Q: The target is a restriction endonuclease type IV Mrr domain-containing protein from Burkholderiaceae.

Target sequence: MANNESKKARQYEIVAAELLNRFCSDLGLARVEGKQNVTGLRSGTDWEIDAKGVAEDGVAFMVIECKRHTTSNLPQAIVASLAYSIQDTGADGGFIVSPLDLQSGAKKVAAASNIVHVQLRADSTPLEFEMKFLDRLFVGFHDVANLSISESLSITDHVPFWFKPVSIFGLSCITMPAAVHIC

Starting minibinder: SRRARRGSFLDRMFANPEAQIRKIFARMSDDRFEELRALYRAKYRAQGASPDEIRSFMAFLERQYREAKRAAQ

Predicted starting complex, target first:
Amino acid sequence: MANNESKKARQYEIVAAELLNRFCSDLGLARVEGKQNVTGLRSGTDWEIDAKGVAEDGVAFMVIECKRHTTSNLPQAIVASLAYSIQDTGADGGFIVSPLDLQSGAKKVAAASNIVHVQLRADSTPLEFEMKFLDRLFVGFHDVANLSISESLSITDHVPFWFKPVSIFGLSCITMPAAVHIC
Amino acid sequence: SRRARRGSFLDRMFANPEAQIRKIFARMSDDRFEELRALYRAKYRAQGASPDEIRSFMAFLERQYREAKRAAQ
């Protein structure tokens, strides 16, 4: 089917926006809005962005781009395009969502441009993404429960196998000015 | 892996994992939770977990779901 990849890409964008909107308060955002145009303040051109993370003040925002690249790590040029759109639109930063990692040059551009990489599987349903997210929360839940109720936790005398770490986010973990301003 | 550093937005997301688990499960339908259980069982079976380990995890999962739903009512 000639349009199967386009349909998969569109579905991926929808899933990513829905998942980010579900956790928007944890990301310092009031909401995540879907695909829309944003006018560039410098260029005057319109940018069709895959989603928009809106700050609690209703003014500051984050550009969200989804790139469903399944065969290679995301190249520098794609992250550079996002970096320019952030500058051009006056956004505070951005999220780039992809199933694979960023190439090394792309990681440097993301770090310099207040872009957070979110790794989401290409064929993930919302439920599969939640399972990966829950896996990481279960590790932290065990740690917090151990710290908060030390005598009770010493009675549970083993670490279940599911507390082994499983990453569901990209490792471009930067303290973002937008995330700070949004909170 | 969870970072020990303070100030990261990821640190804020995972600072209170119990609250996040409660939020996720409170919004989940029973049908969606049953699908989640099936996914977890298949995952741990594929990873070679024993029947006892899977039962232990399923009991933990079901308890977290039940508690989240009770608290949301």
């Amino acid at each position: 089917m000639a349009n199967n990849e386009s349909k998969k890409a569109r579905q991926y964008e929808i899933v990513a926006a829905e998942l980010l909107n579900r956790f928007c308060s944890d990301l310092g955002l009031a909401r995540v809005e879907g695909k829309q145009n944003v006018t560039g303040l410098r260029s005057g051109t319109d940018w069709e962005i895959d989603a928009k993370g809106v700050a609690e003040d209703g003014v500051a925002f984050m550009v969200i781009e989804c790139k469903r690249h399944t065969t290679s790590n995301l190249p520098q040029a794609i992250v550079a395009s996002l970096a320019y759109s952030i500058q051009d639109t006056g956004a505070d930063g951005g999220f780039i969502v992809s199933p694979l990692d960023l190439q090394s040059g792309a990681k440097k551009v993301a770090a310099a441009s207040n872009i957070v990489h979110v790794q989401l599987r290409a064929d993930s349903t919302p439920l599969e993404f939640e399972m990966k997210f829950l896996d990481r929360l279960f590790v932290g839940f065990h740690d917090v429960a151990n710290l908060s109720i030390s005598e009770s936790l010493s009675i549970t005398d083993h670490v279940p196998f599911w507390f082994k770490p499983v990453s569901i986010f990209g490792l471009s973990c930067i303290t973002m000015p937008a995330a700070v301003h949004i909170c | 892996s969870r970072r020990a550093r303070r100030g990261s937005f990821l640190d804020r997301m995972f600072a209170n994992p119990e609250a996040q688990i409660r939020k996720i499960f409170a919004r989940m339908s029973d049908d969606r939770f049953e699908e989640l259980r099936a996914l977890y069982r298949a995952k741990y079976r594929a990873q070679g977990a024993s029947p006892d380990e899977i039962r232990s995890f399923m009991a933990f999962l079901e308890r977290q779901y039940r508690e989240a739903k009770r608290a949301a009512q």

A: All structures and binding outcomes here come from computation rather than measurement.

Q: Binder F14, in helix 1, rests against target F133, R136 and L137. Were the binder to carry F14R, how would it fare?

A: Likely worse than the start, which remains the running best. The mutant has no reliably predicted placement on the target. Arginine probably suits this site poorly because it brings a positive charge next to target R136 and removes a ring that covers nonpolar side chains.

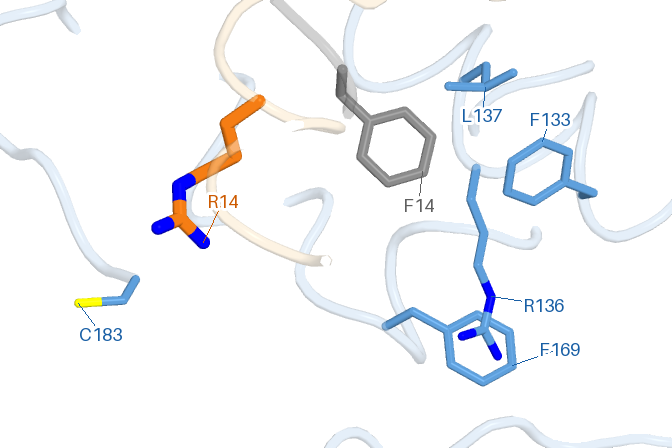
F14R beside target F133, R136 and L137, with the old side chain gray, the new one orange and target residues blue. Throughout, dashed lines are the polar contacts of just the one model drawn; the discussion ignores those that don't recur across predictions.

Q: Binder Q20, in helix 2, hydrogen-bonds to target D26 and touches L137. Is the Q20K mutant a stronger binder?

A: Yes, it is predicted to be stronger, and it becomes the running best. K20 keeps the contact with L137 but loses the hydrogen bond. The binder shifts, bringing its F9 against target F95 and its L39 against target E128. Lysine forms no salt bridge with D26, so the benefit may come from this repositioning.

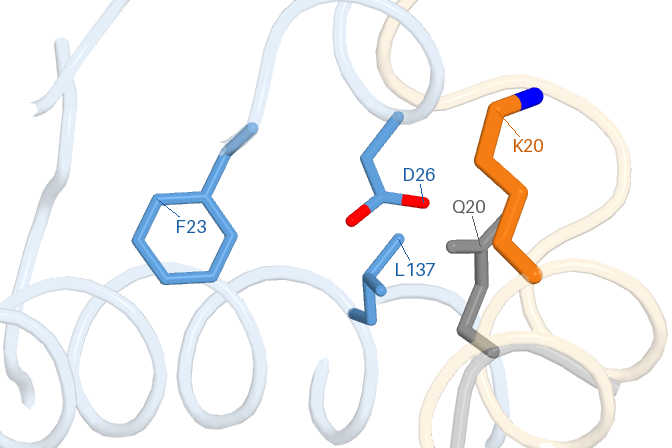
Q20K with target F23, D26 and L137.

Q: Binder Y40, in helix 3, lies against target M131 and D135, hydrogen-bonding to D135 and to the M131 backbone. Does Y40V weaken or strengthen the association?

A: It weakens it greatly in the prediction, leaving no dependable bound arrangement, and is not kept. Valine is much shorter and has no hydroxyl, so it presumably can replace neither the ring's packing nor the hydrogen bonds.

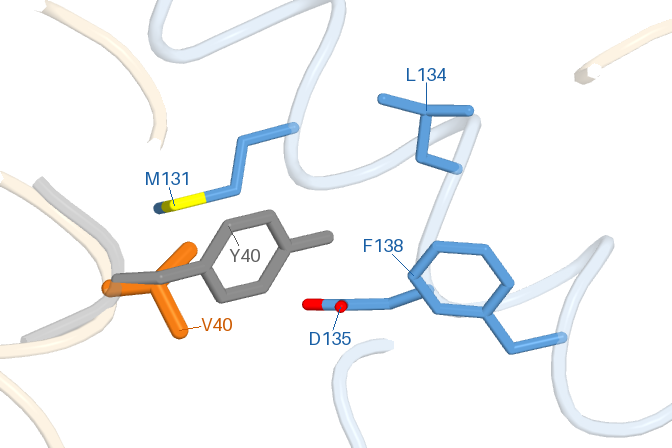
Y40V overlaid near target M131, L134, D135 and F138.

Q: Binder L10, in helix 1, only grazes target V116, while binder S56, in helix 4, sits against target W162. L10V/S56A would impair recognition of the target: true?

A: Not true; recognition is expected to improve, and both changes enter the running best. V10 settles against target N114 and V116, and A56 still meets W162. Binder R12 gains a salt bridge to target D92, and binder I24 reaches target D26. The compact valine may fit its site more closely, but this mutant alone cannot separate the two changes.

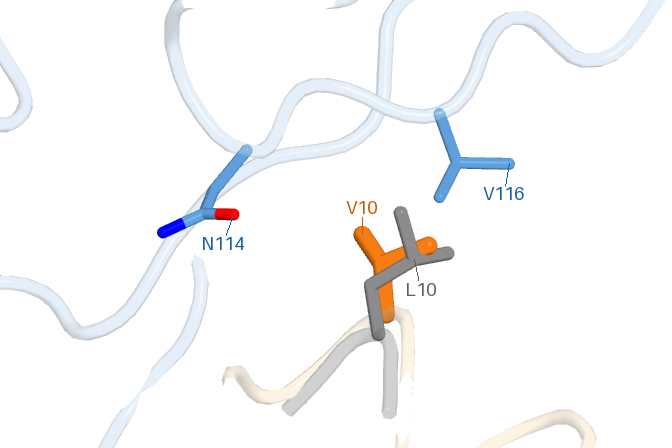
L10V with target N114 and V116.

Q: Binder E53, in helix 4, touches target F161. Is E53K a poorer binder than the running best?

A: Yes, it is predicted to be poorer, so E53 stays. K53 still touches F161, and binder K23 gains a salt bridge to target D26. Binder R12, I24 and K43 lose their contacts with target D92, D26 and M131, respectively. The charge reversal may disturb the wider interface, though the local contacts don't explain the decline.

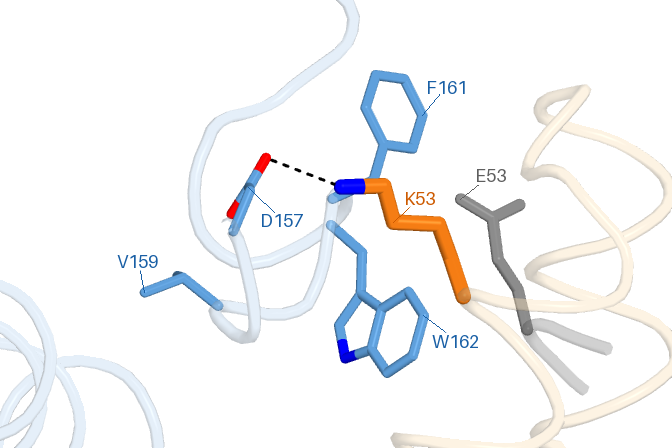
E53K with target D157, V159, F161 and W162.

Q: Binder E35, in helix 3, just brushes target L127. Tell me what E35Y does to affinity.

A: It leaves predicted affinity about the same and is not adopted. The tyrosine lies against L127, and binder Q64 picks up target F141, while binder I24 loses target D26. Extra packing at this apparently peripheral spot seems to be worth little.

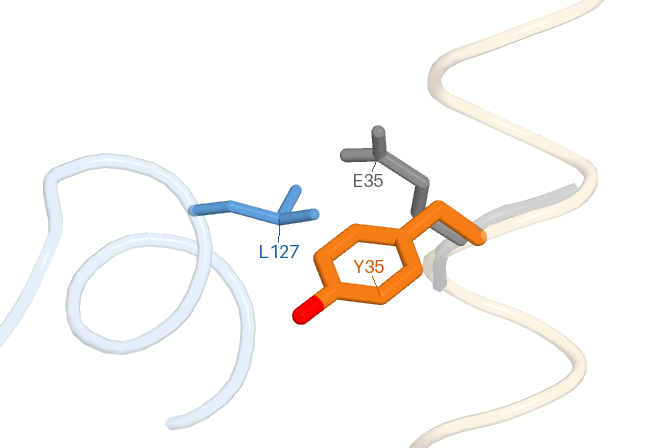
E35Y overlaid beside target L127.

Q: Binder F9, in helix 1, contacts target L29, M62 and F95. How would F9L fare against the running best?

A: Likely far better, and it becomes the new running best. L9 nestles among target A55, A60, F61, M62 and D92, and makes a backbone hydrogen bond to D92. Binder V10 gains target M62, and binder F14 gains target V116. Leucine probably enters a recess that the broad, rigid ring cannot, seating helix 1 more closely. The same contacts from binder R12, I24 and K43 vanish as with E53K, so they appear dispensable.

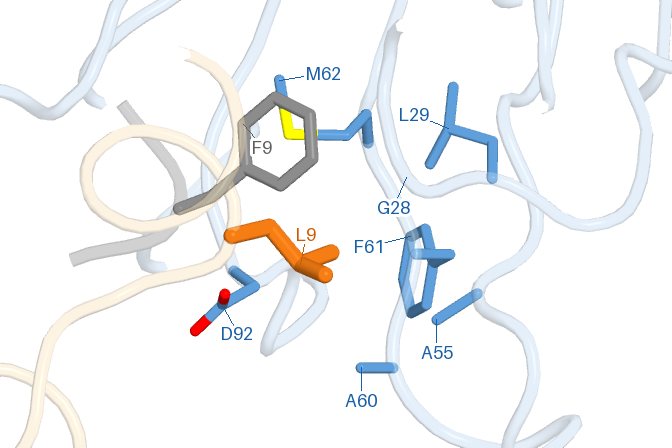
F9L with target G28, L29, A55, A60, F61, M62 and D92.

Q: In helix 2, binder K20 touches target L137, and binder I21 lies among target L134, L137, F138 and F141. Is K20Y/I21M a stronger binder?

A: No, it is predicted to be much weaker, and the pair is dropped. No convincing bound position emerges. A bulky ring at 20 or a reshaped side chain at 21 could disrupt the fit of helix 2, and this mutant cannot tell which.

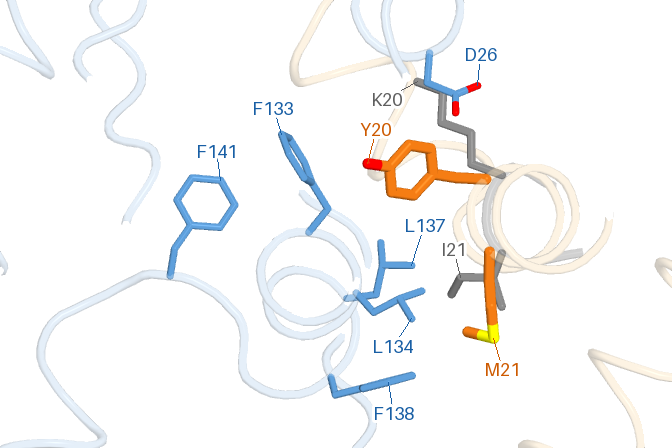
K20Y/I21M with target D26, F133, L134, L137, F138 and F141.

Q: Take I21M alone, at that same nonpolar patch. Does it weaken or strengthen the association?

A: Neither, as modelled, so I21 stays. Methionine keeps target L134, F138 and F141 while giving up L137, which suggests some latitude in hydrophobic shape here. It also points to K20Y as the trouble in the double mutant, whether by itself or in combination.

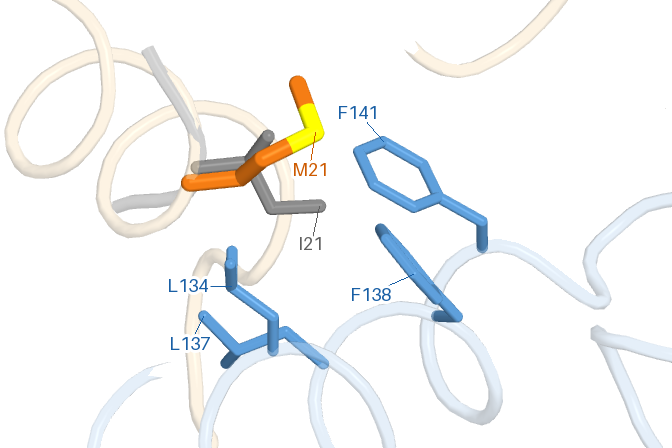
I21M with target L134, L137, F138 and F141.

Q: Binder L9 occupies the site formed by target A55, A60, F61, M62 and D92. L9A would impair recognition: true?

A: True, predicted recognition is severely impaired, and L9 is retained. A9 makes no lasting contact, and the binder shifts. Binder V10 loses target M62 and N114, and binder F14 loses target V116, although binder M13 and K43 gain target F133 and M131, respectively. Alanine is probably too small to anchor helix 1. With leucine also outdoing phenylalanine, the site seems selective for both size and shape.

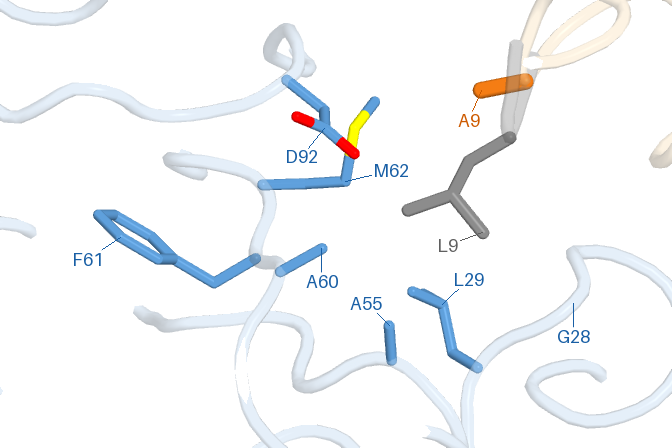
L9A with target G28, L29, A55, A60, F61, M62 and D92.

Q: Binder A56 rests on target W162. Is A56S, which restores the starting residue, a poorer binder than the running best?

A: No, it is predicted to be equivalent, and A56 stays. Serine also touches W162, and a salt bridge appears between binder R32 and target E130. Either small residue seems to serve. That suggests L10V supplied the gain in L10V/S56A, though the present comparison is made with L9 in place.

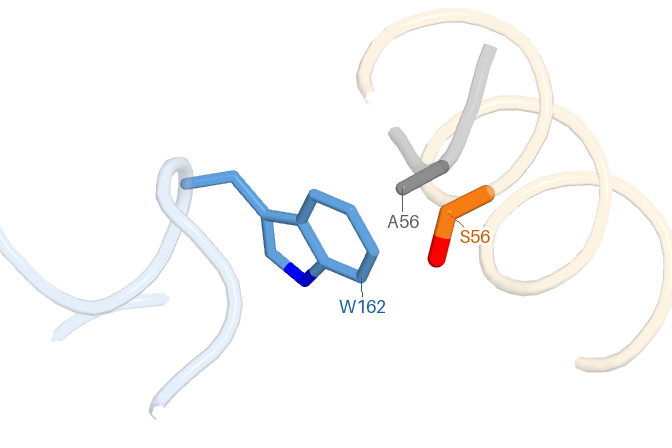
A56S beside target W162.

Q: Binder I24, in helix 2, meets target F133 and L134. What does I24V do to affinity?

A: Computed affinity is essentially unchanged, so the running best keeps I24. Valine reaches the same target residues, implying that isoleucine's extra carbon contributes little.

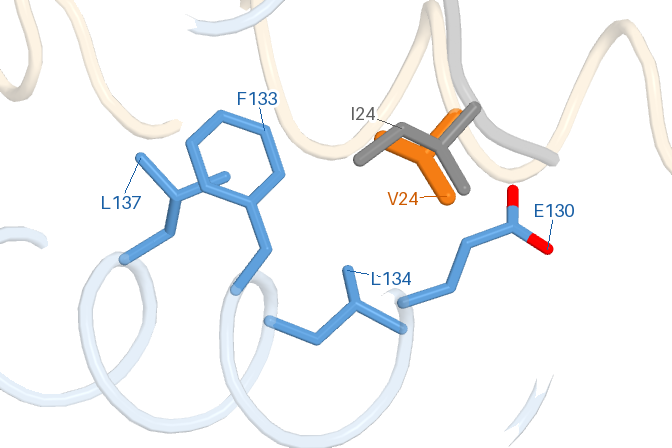
I24V with target E130, F133, L134 and L137.

Q: Binder Y40 packs and hydrogen-bonds with target M131 and D135. Were the binder to carry Y40N, how would it fare?

A: Likely far worse, so the tyrosine stays. N40 makes only glancing contact with target F138, and the binder moves. Its L36, L39 and F57 lose target L127, E128 and F138, respectively, while its A49 finds target F161 and its A56 and F57 find target I149. Asparagine can form hydrogen bonds but is probably too short to reach these partners. Together with Y40V, this suggests the site needs tyrosine's combination of reach, ring and hydroxyl.

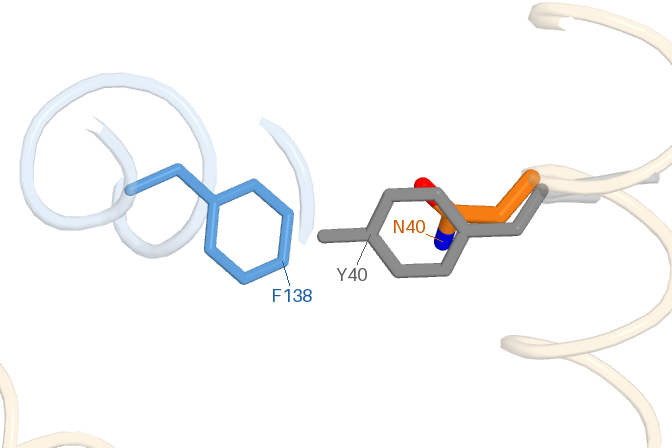
Y40N overlaid near target F138.

Q: Binder F25, in helix 2, touches target L134. Is F25K a stronger binder?

A: No, it is expected to be far weaker and is set aside. The prediction finds no trustworthy way to dock it. A charged side chain probably sits badly against L134, and the ring may also support the binder's own core, a role that target contacts would not reveal.

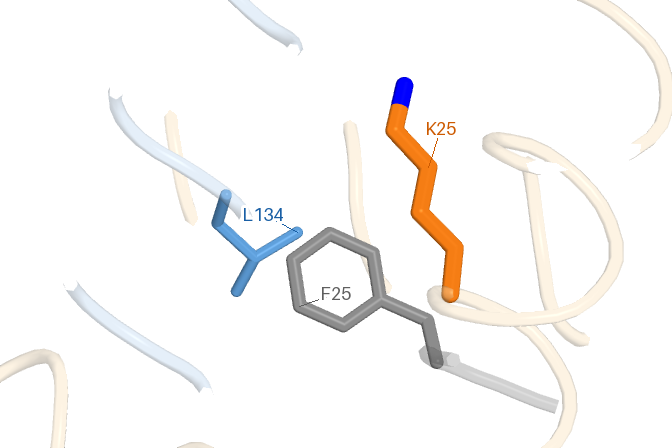
F25K overlaid beside target L134.

Q: Binder S8, in the loop before helix 1, lightly touches target D92 and N114. Does S8N weaken or strengthen the association?

A: It does neither in the prediction, and S8 stays. N8 lies against D92 and hydrogen-bonds to N114. Binder R3 gains a hydrogen bond to the target G90 backbone, and binder L9 and P17 reach target L29 and V144, respectively. The added polar bonds may do little more than replace bonds to water.

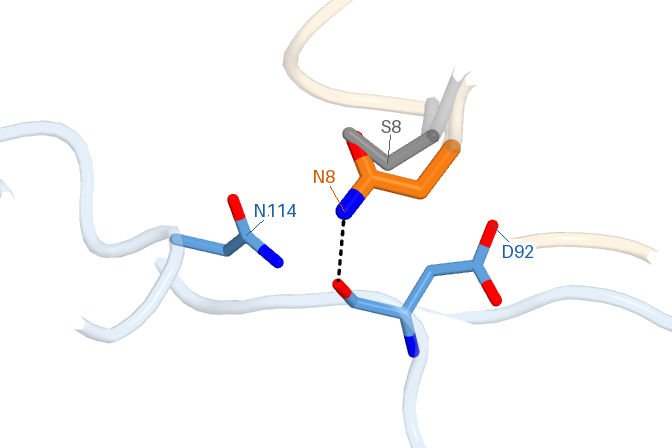
S8N with target D92 and N114.

Q: Which design comes out best overall?

A: The one carrying F9L/L10V/Q20K/S56A. It is predicted to bind far better than the start, and its interface is modelled with confidence.

Final sequence: SRRARRGSLVDRMFANPEAKIRKIFARMSDDRFEELRALYRAKYRAQGASPDEIRAFMAFLERQYREAKRAAQ

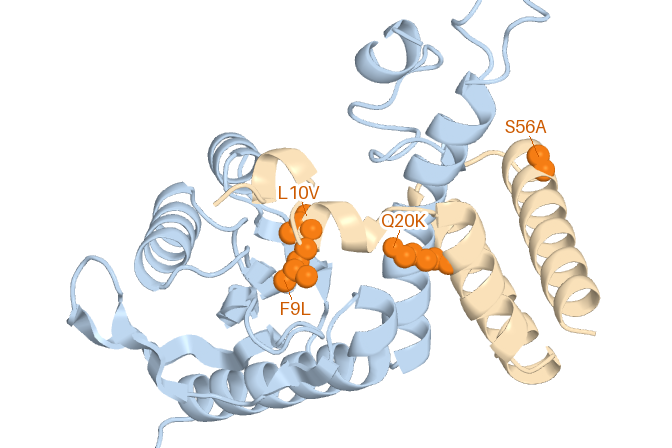
The final complex, with the target pale blue, the binder pale orange and side chains that differ from the start as orange spheres.

Q: What does this target want from a binder?

A: The predictions favor broad hydrophobic coverage with a few well-fitted anchors. In binder helix 1, they favor leucine at 9 for the recess around target A60 and M62, probably valine at 10 against target N114 and V116, and phenylalanine at 14 against target F133 and R136.

In helix 2, binder positions 21, 24 and 25 cover the nonpolar face around target L134. Isoleucine or methionine serves at 21 and isoleucine or valine at 24, while 25 does best left as phenylalanine. Lysine is preferred to glutamine at 20.

In helix 3, binder Y40 supplies packing and hydrogen bonds at target M131 and D135. In helix 4, a small residue at 56 suffices beside target W162. Binder F57 and F60 cover target F138 and W162, though no change tests their importance.

The predictions disfavor shortening binder L9 or Y40, placing a positive charge at 14, 25 or 53, and probably tyrosine at 20. Added contacts from binder positions 8 and 35 bring no clear predicted gain.